Engineer: What surface of the target does this nanobody cover?

Analyst: The target is the CRISPR-associated endoribonuclease Cas2 from Thermoprotei. The binder covers its C-terminal tail and a neighbouring patch of helix, strand and loop. Every structure and outcome here is a computed prediction, not a measurement.

Engineer: The target sequence is: MYLVIYDISDDPLRTKVAAFLKSKGLTRIQYSAFVGKLTSSQLRDVVAGVKLLTRGRDSERLNVQVFPITESQYEQRTVIGKTYGEEDVVVT

The starting nanobody, numbered sequentially rather than by an antibody scheme, is: QVQLVESGGGLVQAGGSLRLSCAASGRTFLVQLVGWFRQAPGKERESVAAITVRRGKTHYADSVKGRFTISRDNSKNTVYLQMNSLKPEDTAVYYCAAALDYSLTAGDPNTYWGQGTQVTVSS

Is the binder predicted to be worse after Y102T, in CDR3?

Analyst: The binder's Tyr102 lies against the target's Tyr84, Gly85, Glu86 and Val89, and pairs backbones with Val90. Yes, it is predicted to bind worse. The mutant has no dependable placement, so its contacts are unknown, but threonine is probably too small to cover that stretch.

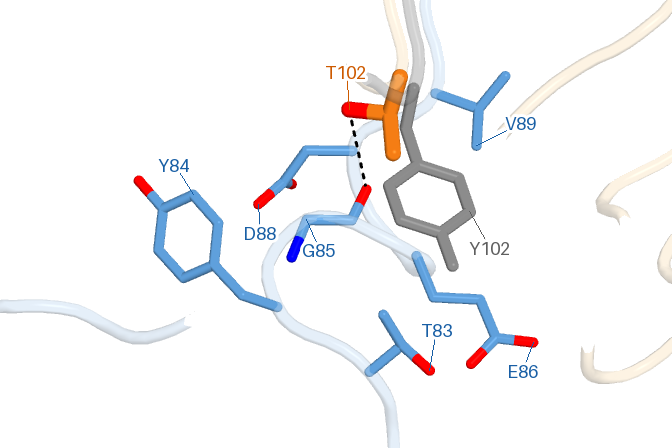
Y102T near the target's Tyr84, Glu86 and Val89, with the old side chain gray, the new one orange and target residues blue. Here and below, any dashes link polar atoms that lie close in one sampled model; only those that persist from model to model count as bonds in the text.

Engineer: Does Y102R bring about stronger binding?

Analyst: It replaces the same ring along the tail. No, predicted binding weakens, and the pose is uncertain. Arginine could in principle pair with the target's Glu86, but length and charge seem not to replace a flat ring.

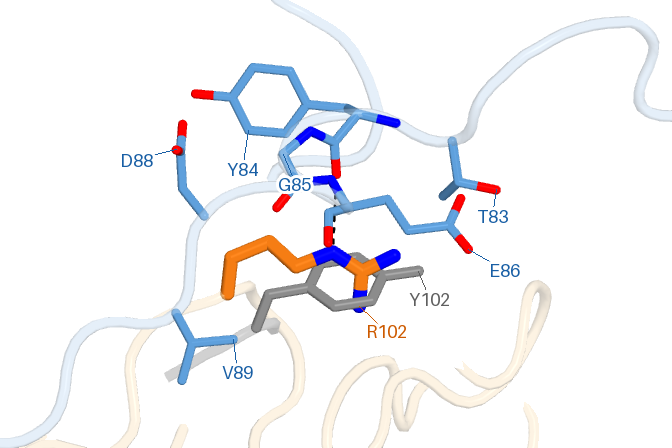
Y102R near the target's Tyr84, Glu86 and Asp88.

Engineer: Does the Y102D mutant retain less affinity?

Analyst: The tyrosine's contacts from Tyr84 to Val90 are again at stake. Yes, it is expected to retain far less, with no reliable pose. Besides losing the ring, it plausibly suffers repulsion from the target's Glu86 and Asp88.

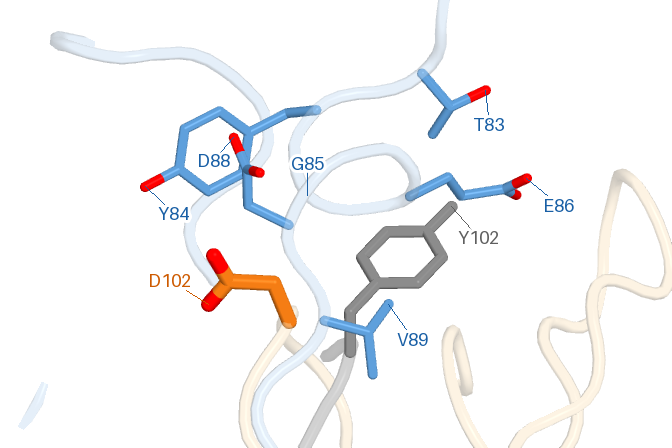
Y102D near the target's Glu86, Asp88 and Val89.

Engineer: Is L104V deleterious to binding?

Analyst: Leu104, also in CDR3, rests on the target's Val91 and makes backbone hydrogen bonds with Val90 and Thr92. Yes, the prediction is deleterious. The docking is unclear, though shorter, beta-branched valine may fit Val91 poorly.

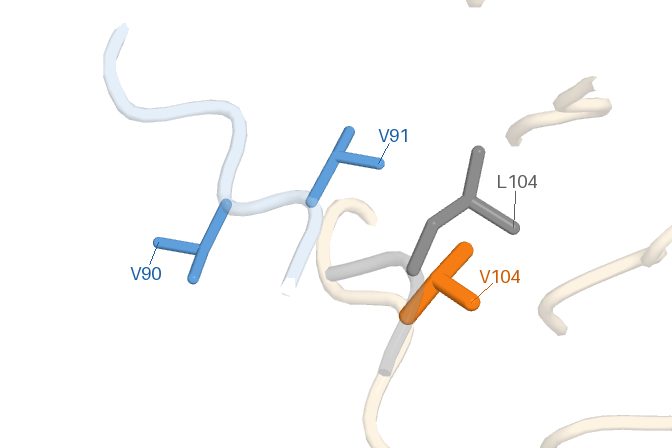
L104V beside the target's Val90 and Val91.

Engineer: If we introduced Y102L, should we expect improvement?

Analyst: This puts an aliphatic group where the ring meets the target's Tyr84, Gly85, Glu86 and Val89. No, expect a decline. No trustworthy pose emerges, and hydrophobicity alone appears insufficient here.

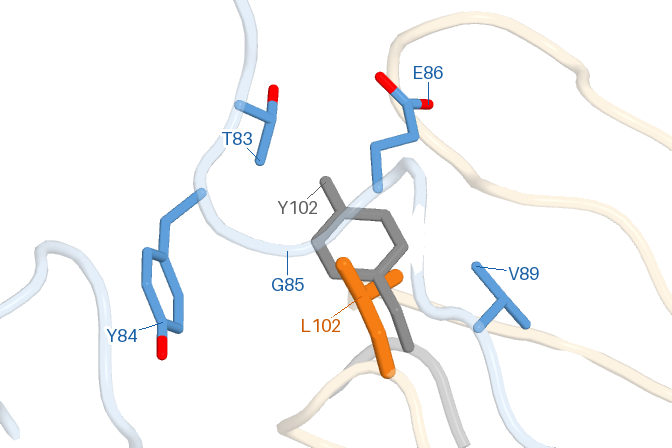
Y102L near the target's Tyr84, Glu86 and Val89.

Engineer: Is the binder worse after A50W?

Analyst: Ala50, in CDR2, only grazes the target's Val91. No, it is predicted to bind better, and this mutant becomes the parent. Tryptophan covers both Val89 and Val91, probably filling a hydrophobic gap. Elsewhere, the binder's Asn110 gains a hydrogen bond to the target's Leu26 backbone, while its His59 leaves Val89 and its Tyr102 leaves Tyr84.

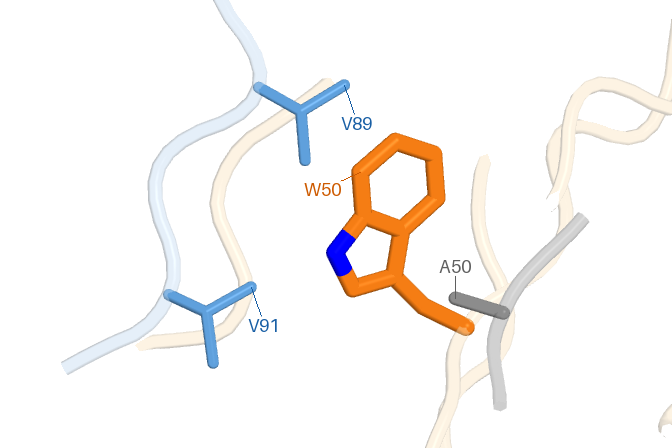
A50W beside the target's Val89 and Val91.

Engineer: Does T105W strengthen binding over that new parent?

Analyst: Thr105, in CDR3, hydrogen-bonds to the target's last residue, Thr92. No, modelled binding weakens. Tryptophan merely brushes Thr92, apparently giving up a polar bond for little packing.

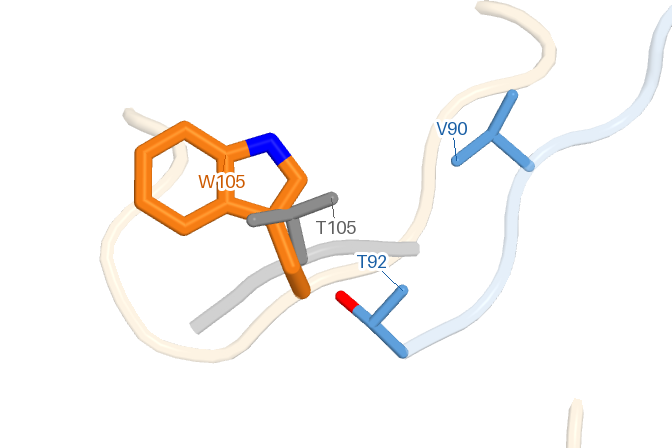
T105W near the target's Val90 and Thr92.

Engineer: Does the N110G mutant retain less affinity?

Analyst: Asn110, in CDR3, sits against the target's Thr27, hydrogen-bonding to it and to the Leu26 backbone. Yes, it is predicted to retain less. Glycine keeps no consistent contact, and the binder's Asp108 loses a salt bridge with the target's Lys22, suggesting that asparagine steadies this part of the loop.

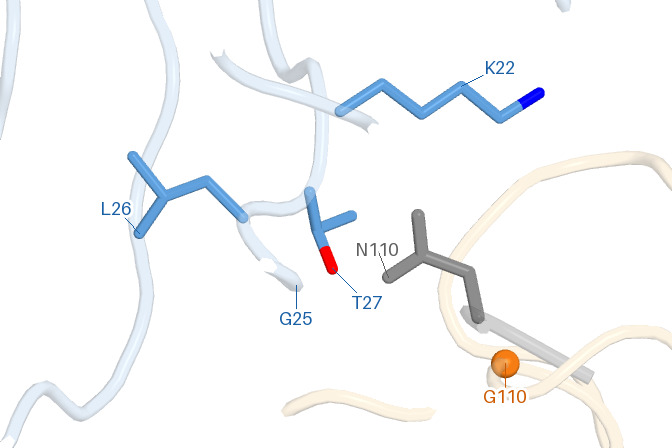
N110G near the target's Lys22, Leu26 and Thr27.

Engineer: Is R55L deleterious?

Analyst: Arg55, in CDR2, leans on the target's Glu86 and forms a salt bridge with it. No, it is predicted to be about neutral, and the parent stays. Leucine still touches Glu86, and the binder's Tyr102 gains a hydrogen bond to that glutamate, perhaps offsetting the lost bridge.

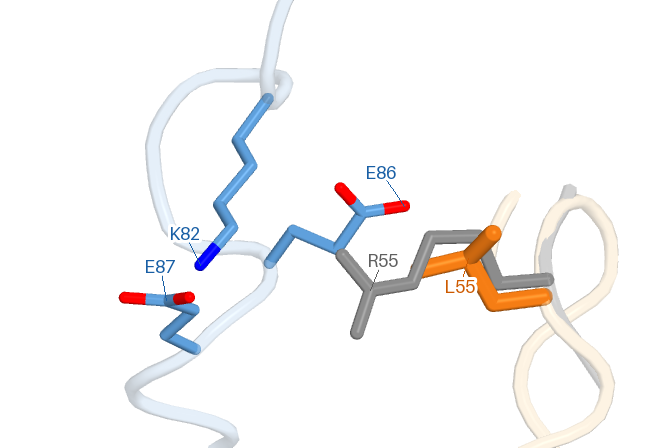
R55L near the target's Lys82, Glu86 and Glu87.

Engineer: Should we expect W50I to improve the binder?

Analyst: The parent's Trp50 spans the target's Val89 and Val91. No, expect a large decline. Isoleucine reaches only Val91, and the binder's Leu104 loses its own packing there. The broad ring probably supports this whole hydrophobic cluster.

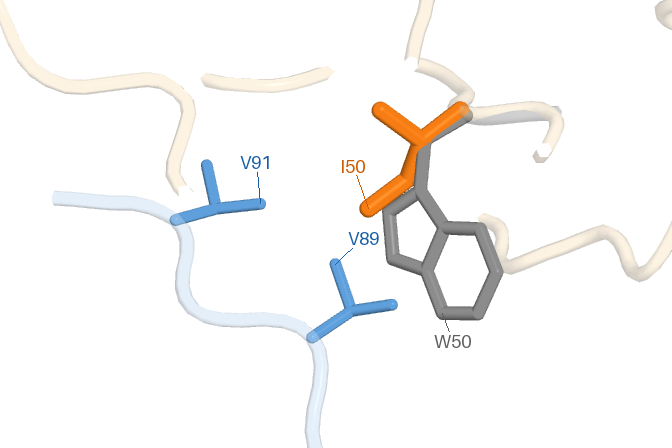
W50I beside the target's Val89 and Val91.

Engineer: Is the binder worse after F29L?

Analyst: Phe29, in CDR1, lies across the target's helix at Glu71, Tyr74 and Glu75. Yes, it is predicted to bind worse. Leucine keeps only Glu75, and the binder's Arg27 stops packing against Glu71. Its Arg55 gains a hydrogen bond to the target's Gly81 backbone, which seemingly cannot repay the lost coverage.

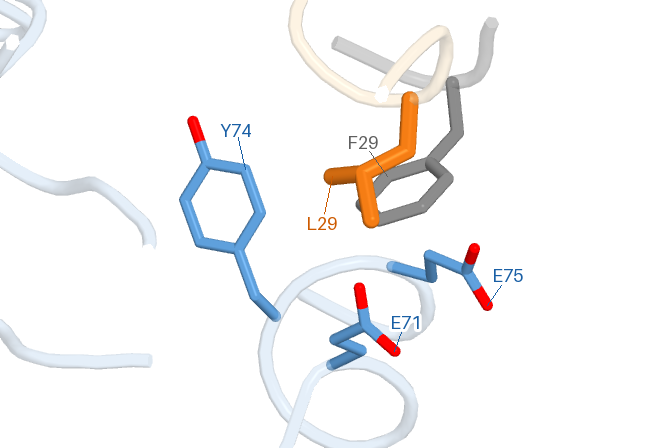
F29L beside the target's Glu71, Tyr74 and Glu75.

Engineer: Does D101Y bring about stronger binding?

Analyst: Asp101, in CDR3, forms a salt bridge with the target's Lys22. No, predicted binding weakens sharply. The mutant cannot be placed with confidence; the lost charge, the added bulk or both could be responsible.

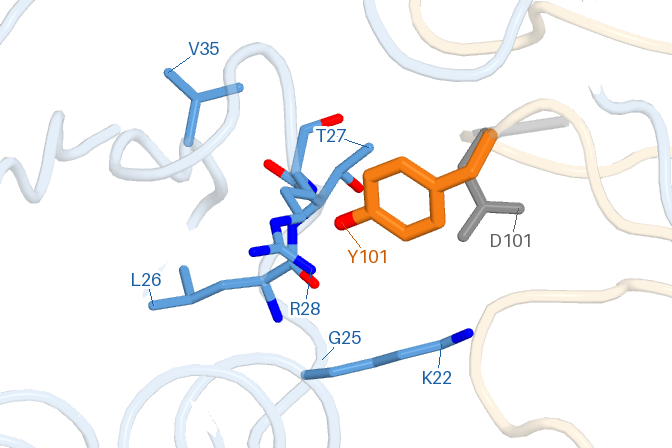
D101Y, laid onto the earlier design's pose, near the target's Lys22, Thr27 and Arg28.

Engineer: Does the Y102N mutant retain less affinity?

Analyst: In this parent, Tyr102 hydrogen-bonds to the target's Thr83, contacts Gly85, Glu86 and Val89, and pairs backbones with Val90. Yes, far less is predicted, and the pose is unresolved. Asparagine is uncharged, so repulsion is not needed for a large loss here. The missing ring is the common thread.

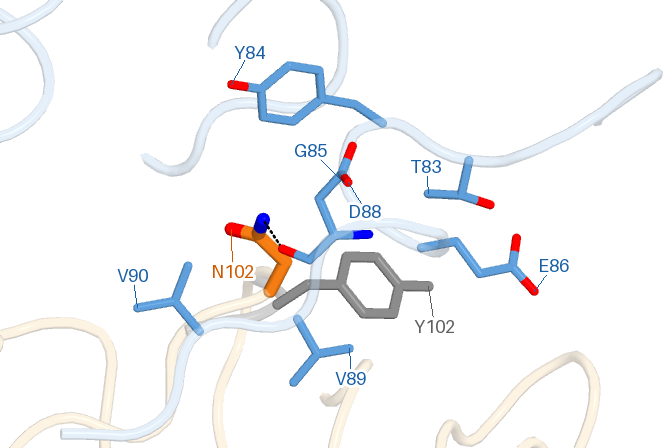
Y102N near the target's Thr83, Glu86, Val89 and Val90.

Engineer: Is R27L deleterious?

Analyst: The binder's Arg27, in CDR1, touches and salt-bridges the target's Glu71, but also presses against the positively charged Lys37. No, it is predicted to be advantageous, and it joins the parent. Leucine keeps only the Lys37 contact. Relieving repulsion probably outweighs losing the bridge.

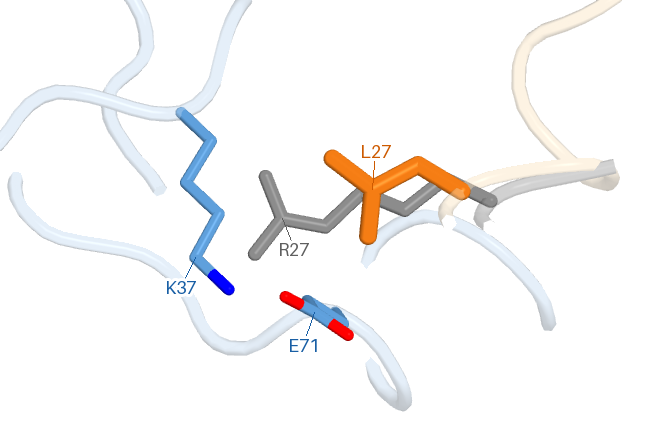
R27L beside the target's Lys37 and Glu71.

Engineer: Should we expect L30M to improve on that?

Analyst: Leu30, in CDR1, rests against the target's Tyr74. Yes, improvement is expected, and the replacement is carried forward. Methionine contacts the target's Met1 instead. Its flexible chain may fit better, though swapping partners does not itself explain the gain.

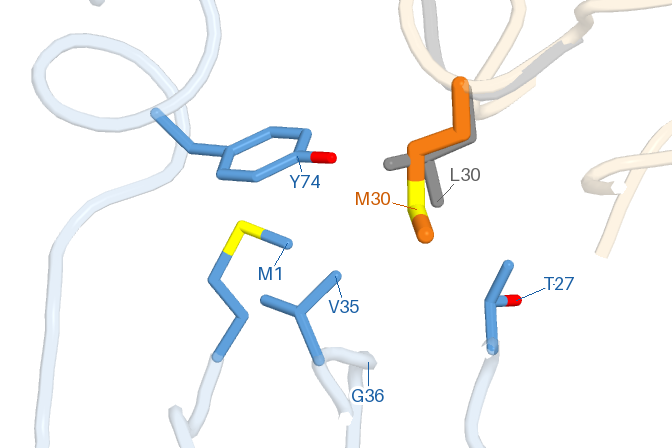
L30M near the target's Met1, Val35 and Tyr74.

Engineer: Is the binder worse after N110H?

Analyst: Asn110 still holds the target's Thr27 and the Leu26 backbone. Yes, it is predicted to bind far worse. Histidine keeps the Leu26 bond but trades Thr27 for Lys22 and Gly25. The binder's Leu100 also loses Thr27 and its Asp101 loses the Lys22 bridge, although its Met30 gains Tyr74. With glycine also weaker, this site seems to need asparagine's particular size and bonding.

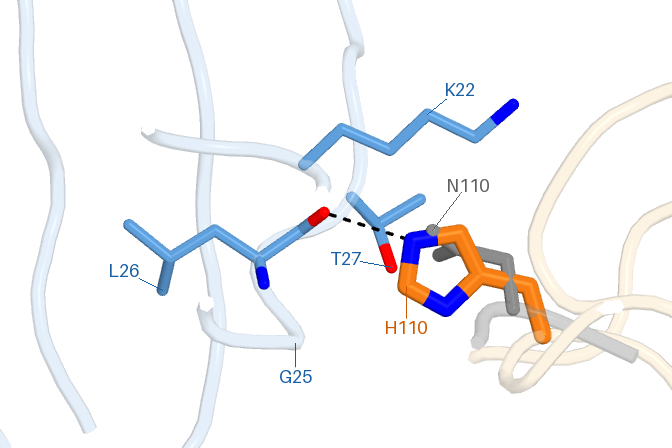
N110H near the target's Lys22, Gly25, Leu26 and Thr27.

Engineer: Does D108W bring about stronger binding?

Analyst: Asp108, in CDR3, also salt-bridges the target's Lys22. No, computed binding weakens greatly. Tryptophan lies against the lysine, but the binder's Asp101 loses its bridge too, and its Asn110 stops packing against Thr27. Its Met30 picks up Tyr74, which apparently cannot make up for the disrupted polar network.

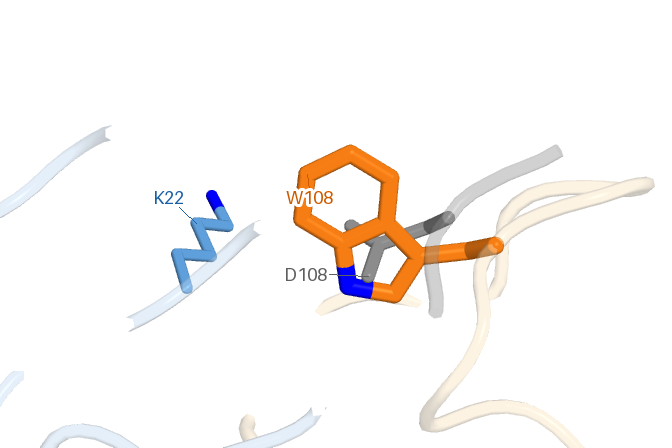
D108W beside the target's Lys22.

Engineer: Does the L27R mutant retain less affinity?

Analyst: The parent's Leu27 contacts the target's Lys37. Yes, it is expected to retain less. Arginine restores the Glu71 bridge, and the binder's Met30 gains Tyr74, but the like charge returns beside Lys37. This reversal supports the repulsion explanation.

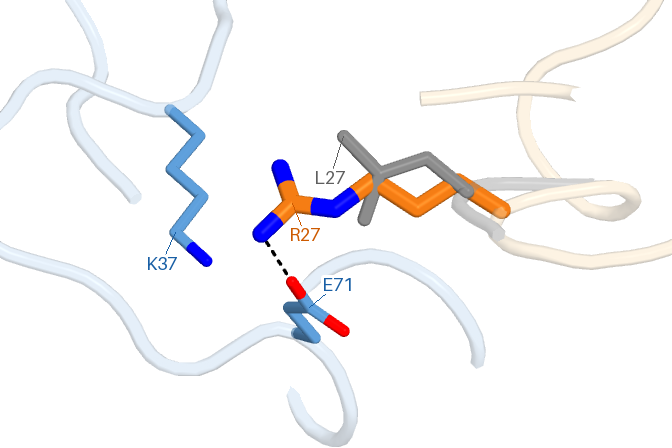
L27R beside the target's Lys37 and Glu71.

Engineer: Which design is best overall?

Analyst: R27L+L30M+A50W, which has a confidently modelled interface and is predicted to bind far better than the start.

Its sequence is: QVQLVESGGGLVQAGGSLRLSCAASGLTFMVQLVGWFRQAPGKERESVAWITVRRGKTHYADSVKGRFTISRDNSKNTVYLQMNSLKPEDTAVYYCAAALDYSLTAGDPNTYWGQGTQVTVSS

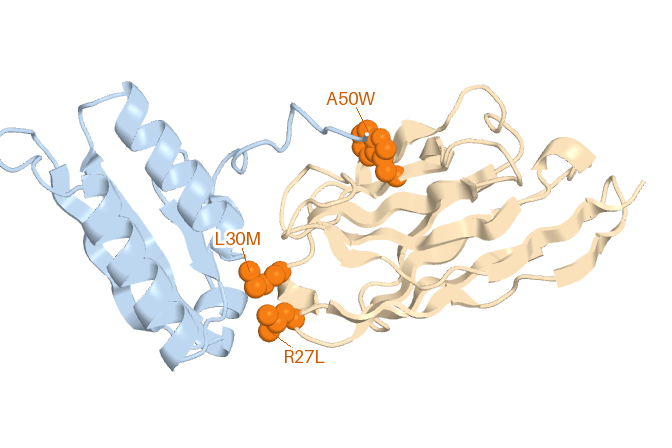
The final complex, with the target pale blue, the binder pale orange and side chains that differ from the start as orange spheres.

Engineer: What does this target want from a binder?

Analyst: Along the target's tail, the predictions favor broad aromatic rings: the binder's Trp50 over Val89 and Val91, and its Tyr102 along Thr83 to Val89. They favor keeping Leu104, which pairs backbones with the tail, and Thr105 for its bond to Thr92. Position 55 tolerates leucine as well as arginine.

In CDR1, they favor Phe29 across the target's helix, Met30 by its Met1, and uncharged Leu27 by its Lys37. Around the target's Lys22, Leu26 and Thr27, they favor small polar partners: the binder's Asp101, Asp108 and Asn110. The predictions argue against shrinking the aromatic anchors, putting bulky rings in place of the small polar residues, and placing a positive charge beside Lys37, even to gain a salt bridge.